The target was the glycosyl transferase family 28 C-terminal domain-containing protein from Enterobacteriaceae.

Target sequence: MKILVTVGTTRFDKLIKQIASISALPHMANNFFMCQKANGLSNPETENYKEVEFIQSIENEYSHYDLVISHAGAGSIFSLLDHEKKIIIAPNLDRLDKHQSDIAKYMGEKEFAMICWYIEDLENLIINSSSFQPKKFELVRFFKNDEFIDHINNA

Starting binder: MKSKEEIKKLVEEAREEAKEYLKGRRPVSEEDKDRIFDIVIKFERESGANIDPIEKIALMLYLLSQ

Computed backbone of the complex, before any changes:
């Protein structure tokens, strides 16, 4: 499997360090890991583990990967769902706000993504991702203010 | 929750805030989307509306198109 790991603009060293460790496991040798780590700490690169700080137009890279592991940023999650990618969402619990937590919970409950609430579960989530069948994501779109205002007032 | 007229005003304020932020930021980055999502959170708080998480993403998309 080719796996992209993204953290957005805020370092998430706990996630990246765990991925680096997982990539070194003998049974993970056939998996390739690309970590977009922002200004996070560097880990040694290997044949199946690479790091970068930033990926310009990261949406254009999604087609090259079988699985994306992403932090809980709303923009990142939406872009991944819009591209119909298989996702593990790994919220940063040290920086988690309520809205990121709510988004992650919603995505997991609707089976749009797998959720990594605890970093120690990440290896098993990666293994199980091969059998995970994400549900199709459909988004209500609003084209005009009045459509949205009417929706809110009738909810 | 605020009245329909008050909600209309808050939507216009959110639109203008998003439009001002996005000046010179095309194509938008994922970080830019997160900043627009912050505007959505502010709108939810000020309006008193209860917007589920997927509808907040839909509003973010609407603001991104402004």
């Amino acid at each position: 499997m080719k796996i992209l790991v993204t953290v957005g603009t805020t370092r998430f060293d706990k996630l990246i360090k765990q991925i680096a460790s997982i990539s070194a496991l003998p049974h993970m040798a056939n998996n390739f890991f690309m970590c977009q780590k922002a200004n996070g700490l560097s880990n040694p690169e290997t044949e199946n583990y690479k790091e970068v700080e930033f990926i310009q137009s990261i949406e254009n890279e999604y087609s090259h990967y079988d699985l994306v592991i992403s932090h809980a940023g709303a923009g990142s999650i939406f872009s991944l769902l819009d591209h119909e990618k298989k996702i593990i969402i790994a919220p940063n619990l040290d920086r988690l706000d309520k809205h990121q937590s709510d988004i992650a919970k919603y995505m997991g409950e609707k089976e749009f993504a797998m959720i990594c609430w605890y970093i120690e579960d990440l290896e098993n989530l990666i293994i199980n991702s091969s059998s995970f069948q994400p549900k199709k994501f459909e988004l209500v779109r609003f084209f005009k203010n009045d459509e949205f205002i009417d929706h809110i007032n009738n909810a | 929750m605020k009245s329909k007229e008050e909600i209309k005003k808050l939507v216009e304020e959110a639109r203008e805030e998003a439009k001002e932020y996005l000046k010179g930021r095309r194509p938008v980055s994922e970080e830019d989307k997160d900043r627009i999502f912050d505007i959505v959170i502010k709108f939810e708080r000020e309006s008193g509306a209860n917007i589920d998480p997927i509808e907040k993403i839909a509003l973010m998309l609407y603001l991104l198109s402004q």

All structures and outcomes here were computed from predicted interfaces, not measured.

## Mutant 1: L61R

L61R replaced a leucine in binder helix 3 whose contacts were uncertain, because the starting design could not be placed reliably on the target. Predicted affinity was higher, and this mutant became the parent, the best design so far. Arg61 lay against target Phe78 and Leu139 and formed a salt bridge with Asp82, which probably outweighed repulsion from nearby target Arg141.

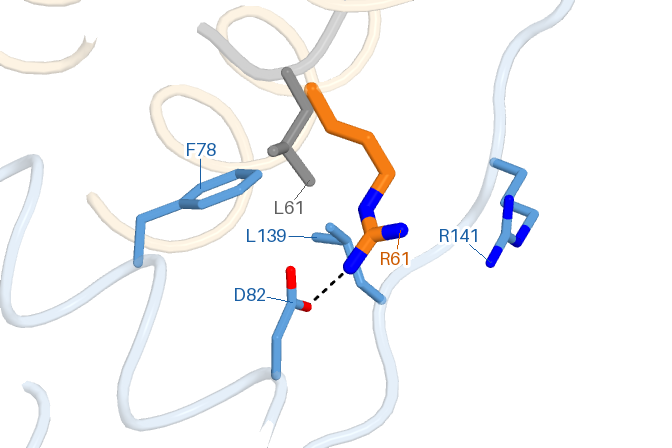
L61R, with the old side chain gray, the new one orange, and target Phe78, Asp82, Leu139 and Arg141 blue. Each close-up shows one of several predicted models, with close polar atoms joined by dashes; a bond that most other predictions lack is treated as absent in the text.

## Mutant 2: I57F

I57F enlarged a helix 3 residue that touched target Phe78, Phe137 and Leu139. The mutant was expected to be a much stronger binder and became the parent. Phe57 contacted target Ile77, Phe78, Leu81, Ile103, Met107 and Leu139, suggesting that its ring filled a hydrophobic pocket that isoleucine had only partly reached.

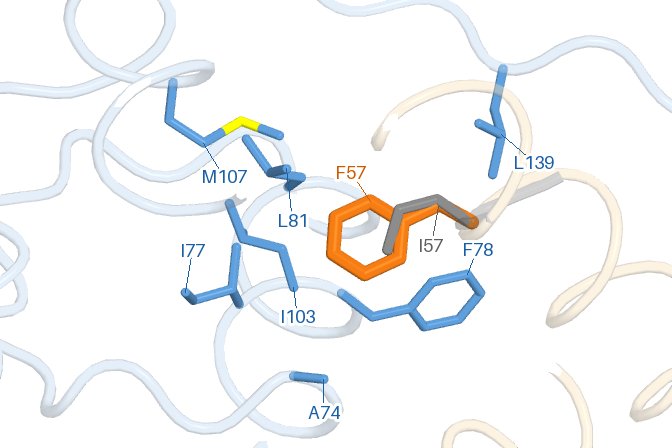
I57F among target Ile77, Phe78, Leu81, Ile103, Met107 and Leu139.

## Mutant 3: L59S

In helix 3, L59S replaced a leucine resting on target Phe148. Predicted affinity was far lower, so the parent stayed. Serine still touched Phe148, but binder Ile7, Lys8 and Glu30 lost interactions with target Ile149, Asp146 and Ser79, respectively. Leucine's nonpolar bulk may have helped seat the whole binder.

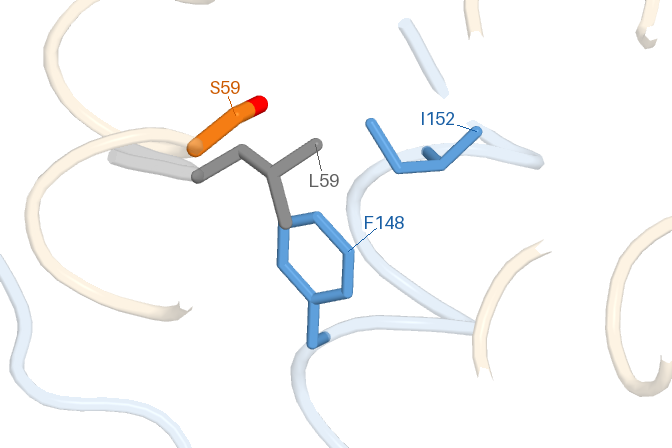
L59S beside target Phe148 and Ile152.

## Mutant 4: Y62V

Y62V removed a helix 3 tyrosine that contacted target Phe142 and Phe143 and hydrogen-bonded to Asn145. Predicted affinity hardly changed, and tyrosine was retained. Valine only grazed Phe142 and Asn145, but a new hydrogen bond from binder Arg15 to Asn145 may have compensated.

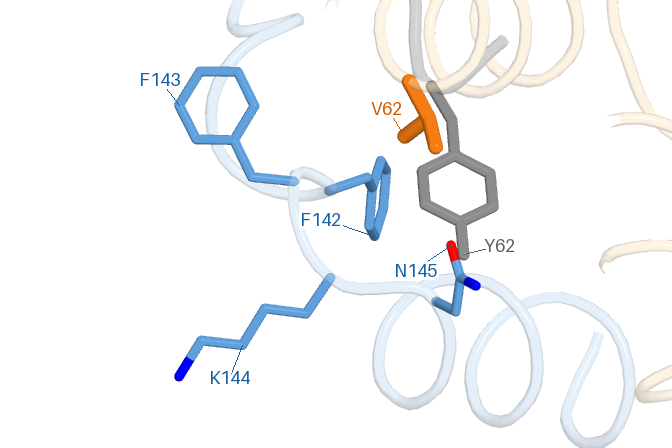
Y62V near target Phe142, Phe143 and Asn145.

## Mutant 5: V11Y

V11Y put an aromatic ring in helix 1, where valine met target Asn145 and Phe148. Expected to be a weaker binder, the mutant was dropped. Tyr11 also reached target Ile149, but binder Ile51 and Pro53 parted from target Ile152 and Ile103, respectively. The extra bulk may have shifted the binder.

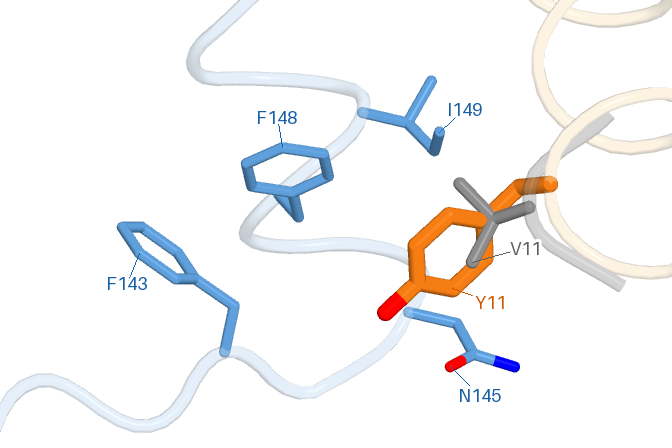
V11Y against target Asn145, Phe148 and Ile149.

## Mutant 6: I54D

I54D introduced a charge in helix 3, where isoleucine lay against target Tyr106 and Phe137. Predicted affinity was similar, and the parent was kept. Asp54 lost Phe137 but still touched Tyr106 and hydrogen-bonded to it, perhaps an even exchange of packing for a polar interaction.

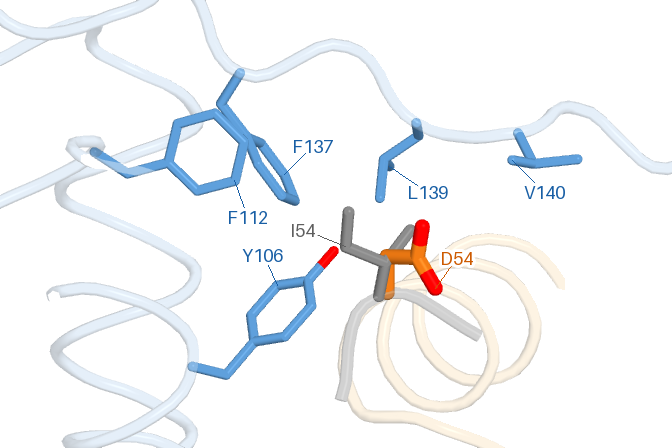
I54D with target Tyr106, Phe112 and Phe137.

## Mutant 7: F57W

F57W enlarged the binder ring that sat among target Ile77, Phe78, Leu81, Ile103, Met107 and Leu139. This mutant was expected to be a much weaker binder, and phenylalanine stayed. Trp57 touched only target Ile77, Phe78 and Phe137. Like isoleucine, it missed Leu81, Ile103 and Met107, in this case probably because it was too large for the pocket.

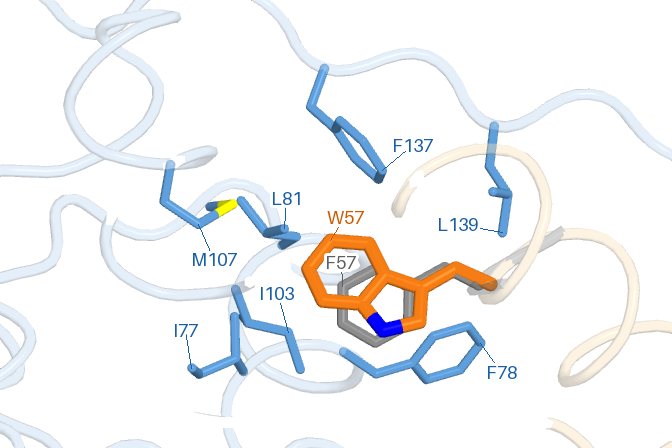
F57W with target Ile77, Phe78, Leu81, Ile103, Met107 and Phe137.

## Mutant 8: A58F

A58F replaced a helix 3 alanine in contact with target Phe142. With predicted affinity essentially unchanged, the replacement was not kept. Phe58 added target Leu139 and Phe148 as partners, while binder Tyr62 lost its hydrogen bond to target Asn145, possibly cancelling the gain.

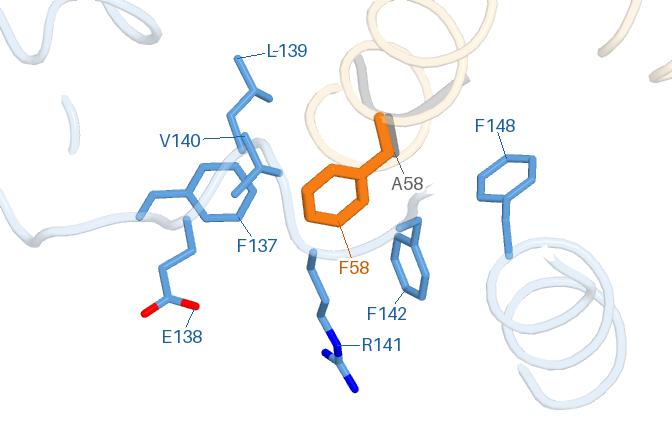
A58F beside target Leu139, Phe142 and Phe148.

## Mutant 9: E30D

E30D shortened an acidic side chain in helix 2. Glu30 touched target Ile58 and Gly75, hydrogen-bonded to target Tyr62, Ser76 and Ser79, and lay near the like-charged Glu59. Predicted affinity stayed level, and the parent remained. Asp30 kept contact with Gly75 and Ser76 and the bond to Ser79, which may have sufficed, and its charge was still close to Glu59.

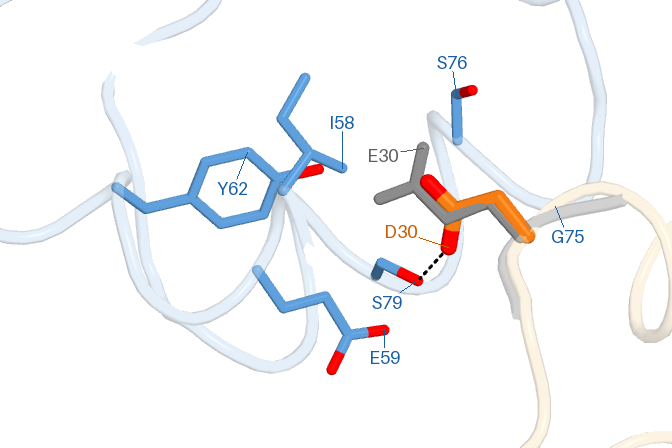
E30D near target Glu59, Gly75, Ser76 and Ser79.

## Mutant 10: R15V

R15V replaced a helix 1 arginine that had no consistent partner on the target. The mutant was expected to bind about as well and was not carried forward. Val15 merely brushed target Asn145, as might be expected at the edge of an interface.

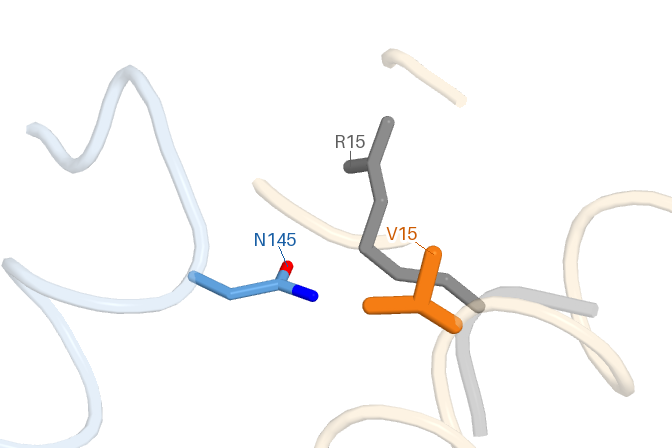
R15V near target Asn145.

## Mutant 11: E30Y

E30Y placed a ring where the binder's glutamate hydrogen-bonded to target Tyr62, Ser76 and Ser79. Predicted affinity was much lower, and the mutant was discarded. Tyr30 lay against target Gly8 and Ile58 without those bonds, and binder Lys33 lost contact with target Phe78. Tyrosine was probably too bulky for this polar site.

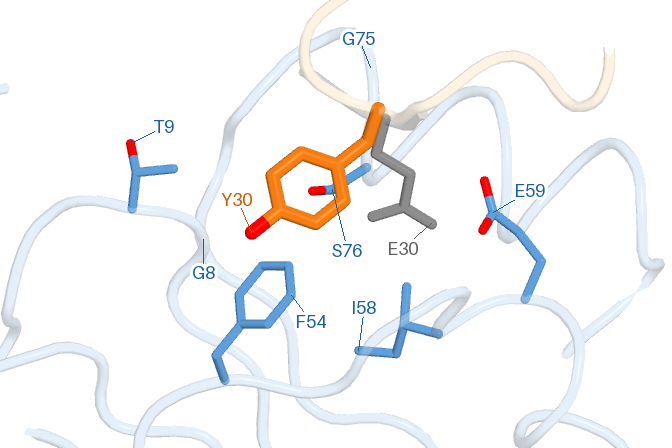
E30Y with target Gly8, Ile58, Gly75 and Ser76.

## Mutant 12: E44L

In helix 2, E44L replaced a glutamate that only skimmed target His99. A weaker binder was predicted, so glutamate stayed. Leu44 made no lasting target contact, while binder Lys56 gained a hydrogen bond to His99. The salt bridge from binder Lys8 to target Asp146 disappeared, but Y62V and R15V had lost it without penalty, so the contacts left this result unexplained.

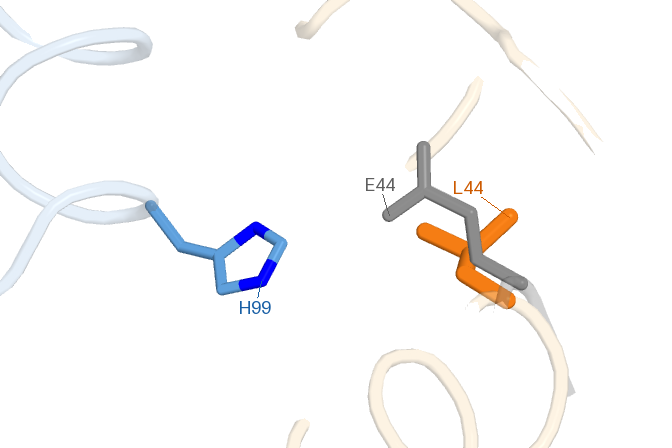
E44L near target His99.

## Mutant 13: E30N

E30N substituted a neutral amide for the binder glutamate that bonded to target Tyr62, Ser76 and Ser79 beside Glu59. Predicted affinity was higher, making this the new parent. Asn30 hydrogen-bonded to target Tyr62 and Ser79 and touched Gly75 and Ser76. Since the similarly sized aspartate had brought no gain, the likely benefit was relief from repulsion by Glu59, with hydrogen bonding preserved as it had not been with tyrosine.

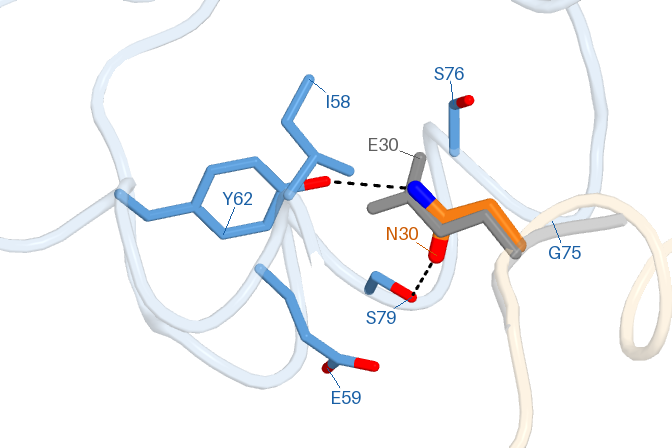
E30N among target Glu59, Tyr62, Gly75, Ser76 and Ser79.

## Mutant 14: A49E

A49E lengthened a binder loop residue in light contact with target Ile152. Predicted affinity was about the same, and alanine was kept. Glu49 rested more fully on Ile152, but a charged side chain probably gained little from a nonpolar partner.

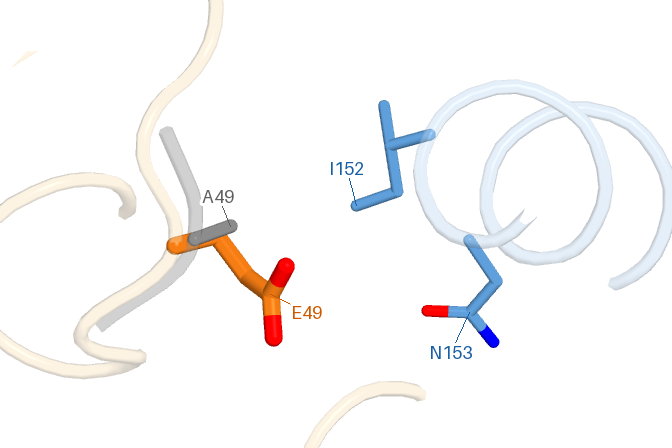
A49E beside target Ile152 and Asn153.

## Mutant 15: P53K

P53K replaced the proline at the start of helix 3, which touched target Ile103 and Tyr106. The mutant was expected to be a weaker binder and was set aside. Lys53 met target Asp102 and Tyr106 but not Ile103, and binder Ile51 and Asp52 lost contact with target Ile152 and Tyr106, respectively. Proline's rigid ring may have held the adjoining loop in place.

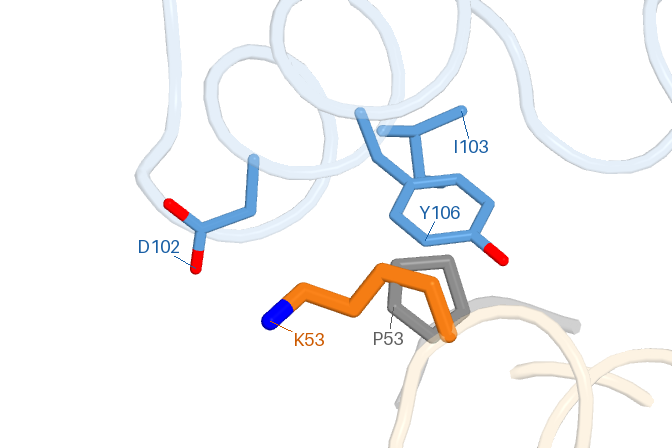
P53K with target Asp102, Ile103 and Tyr106.

## Mutant 16: A58I

A58I put a branched side chain where the binder's alanine touched target Phe142. Predicted affinity showed no real change, and the parent stood. Ile58 also reached target Leu139 but, as with phenylalanine, extra packing here seemed to add little.

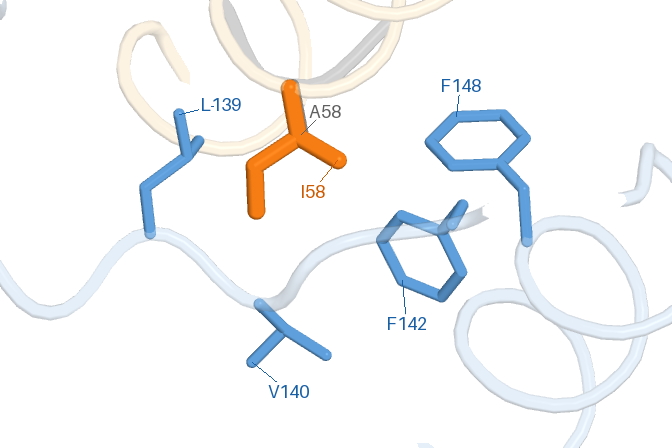
A58I beside target Leu139 and Phe142.

## The final design

The best design carried L61R, I57F and E30N, and was expected to be a far stronger binder than the start.

Final binder: MKSKEEIKKLVEEAREEAKEYLKGRRPVSNEDKDRIFDIVIKFERESGANIDPIEKFALMRYLLSQ

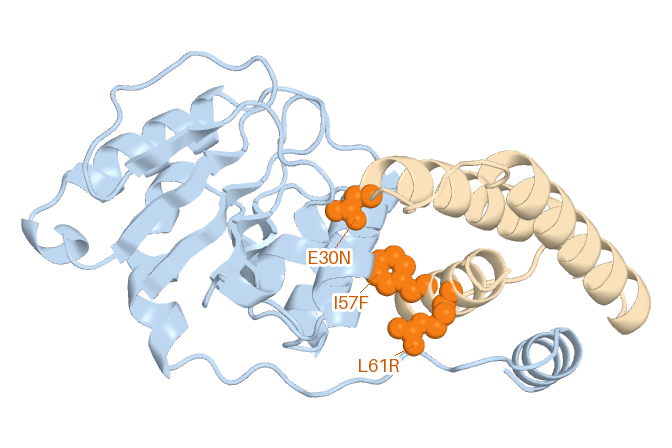
The final complex, with the target pale blue, the binder pale orange, and binder Asn30, Phe57 and Arg61 as orange spheres.

The predictions favored phenylalanine at binder position 57, matched in size to the hydrophobic pocket around target Leu81, Ile103 and Met107. They preferred arginine at 61, able both to lie along target Phe78 and to pair with Asp82, and a small, neutral hydrogen-bonding side chain at 30, facing target Tyr62 and Ser79 near Glu59.

They also favored keeping binder Leu59 and Val11 against target Phe148, Pro53 against target Ile103 and Tyr106, and, for unclear reasons, binder Glu44. Binder positions 15, 49, 54, 58 and 62 tolerated the replacements tried without gain. The changes most worth avoiding, by predicted affinity, were an oversized ring at 57, a bulky aromatic at 30 and a small polar residue at 59.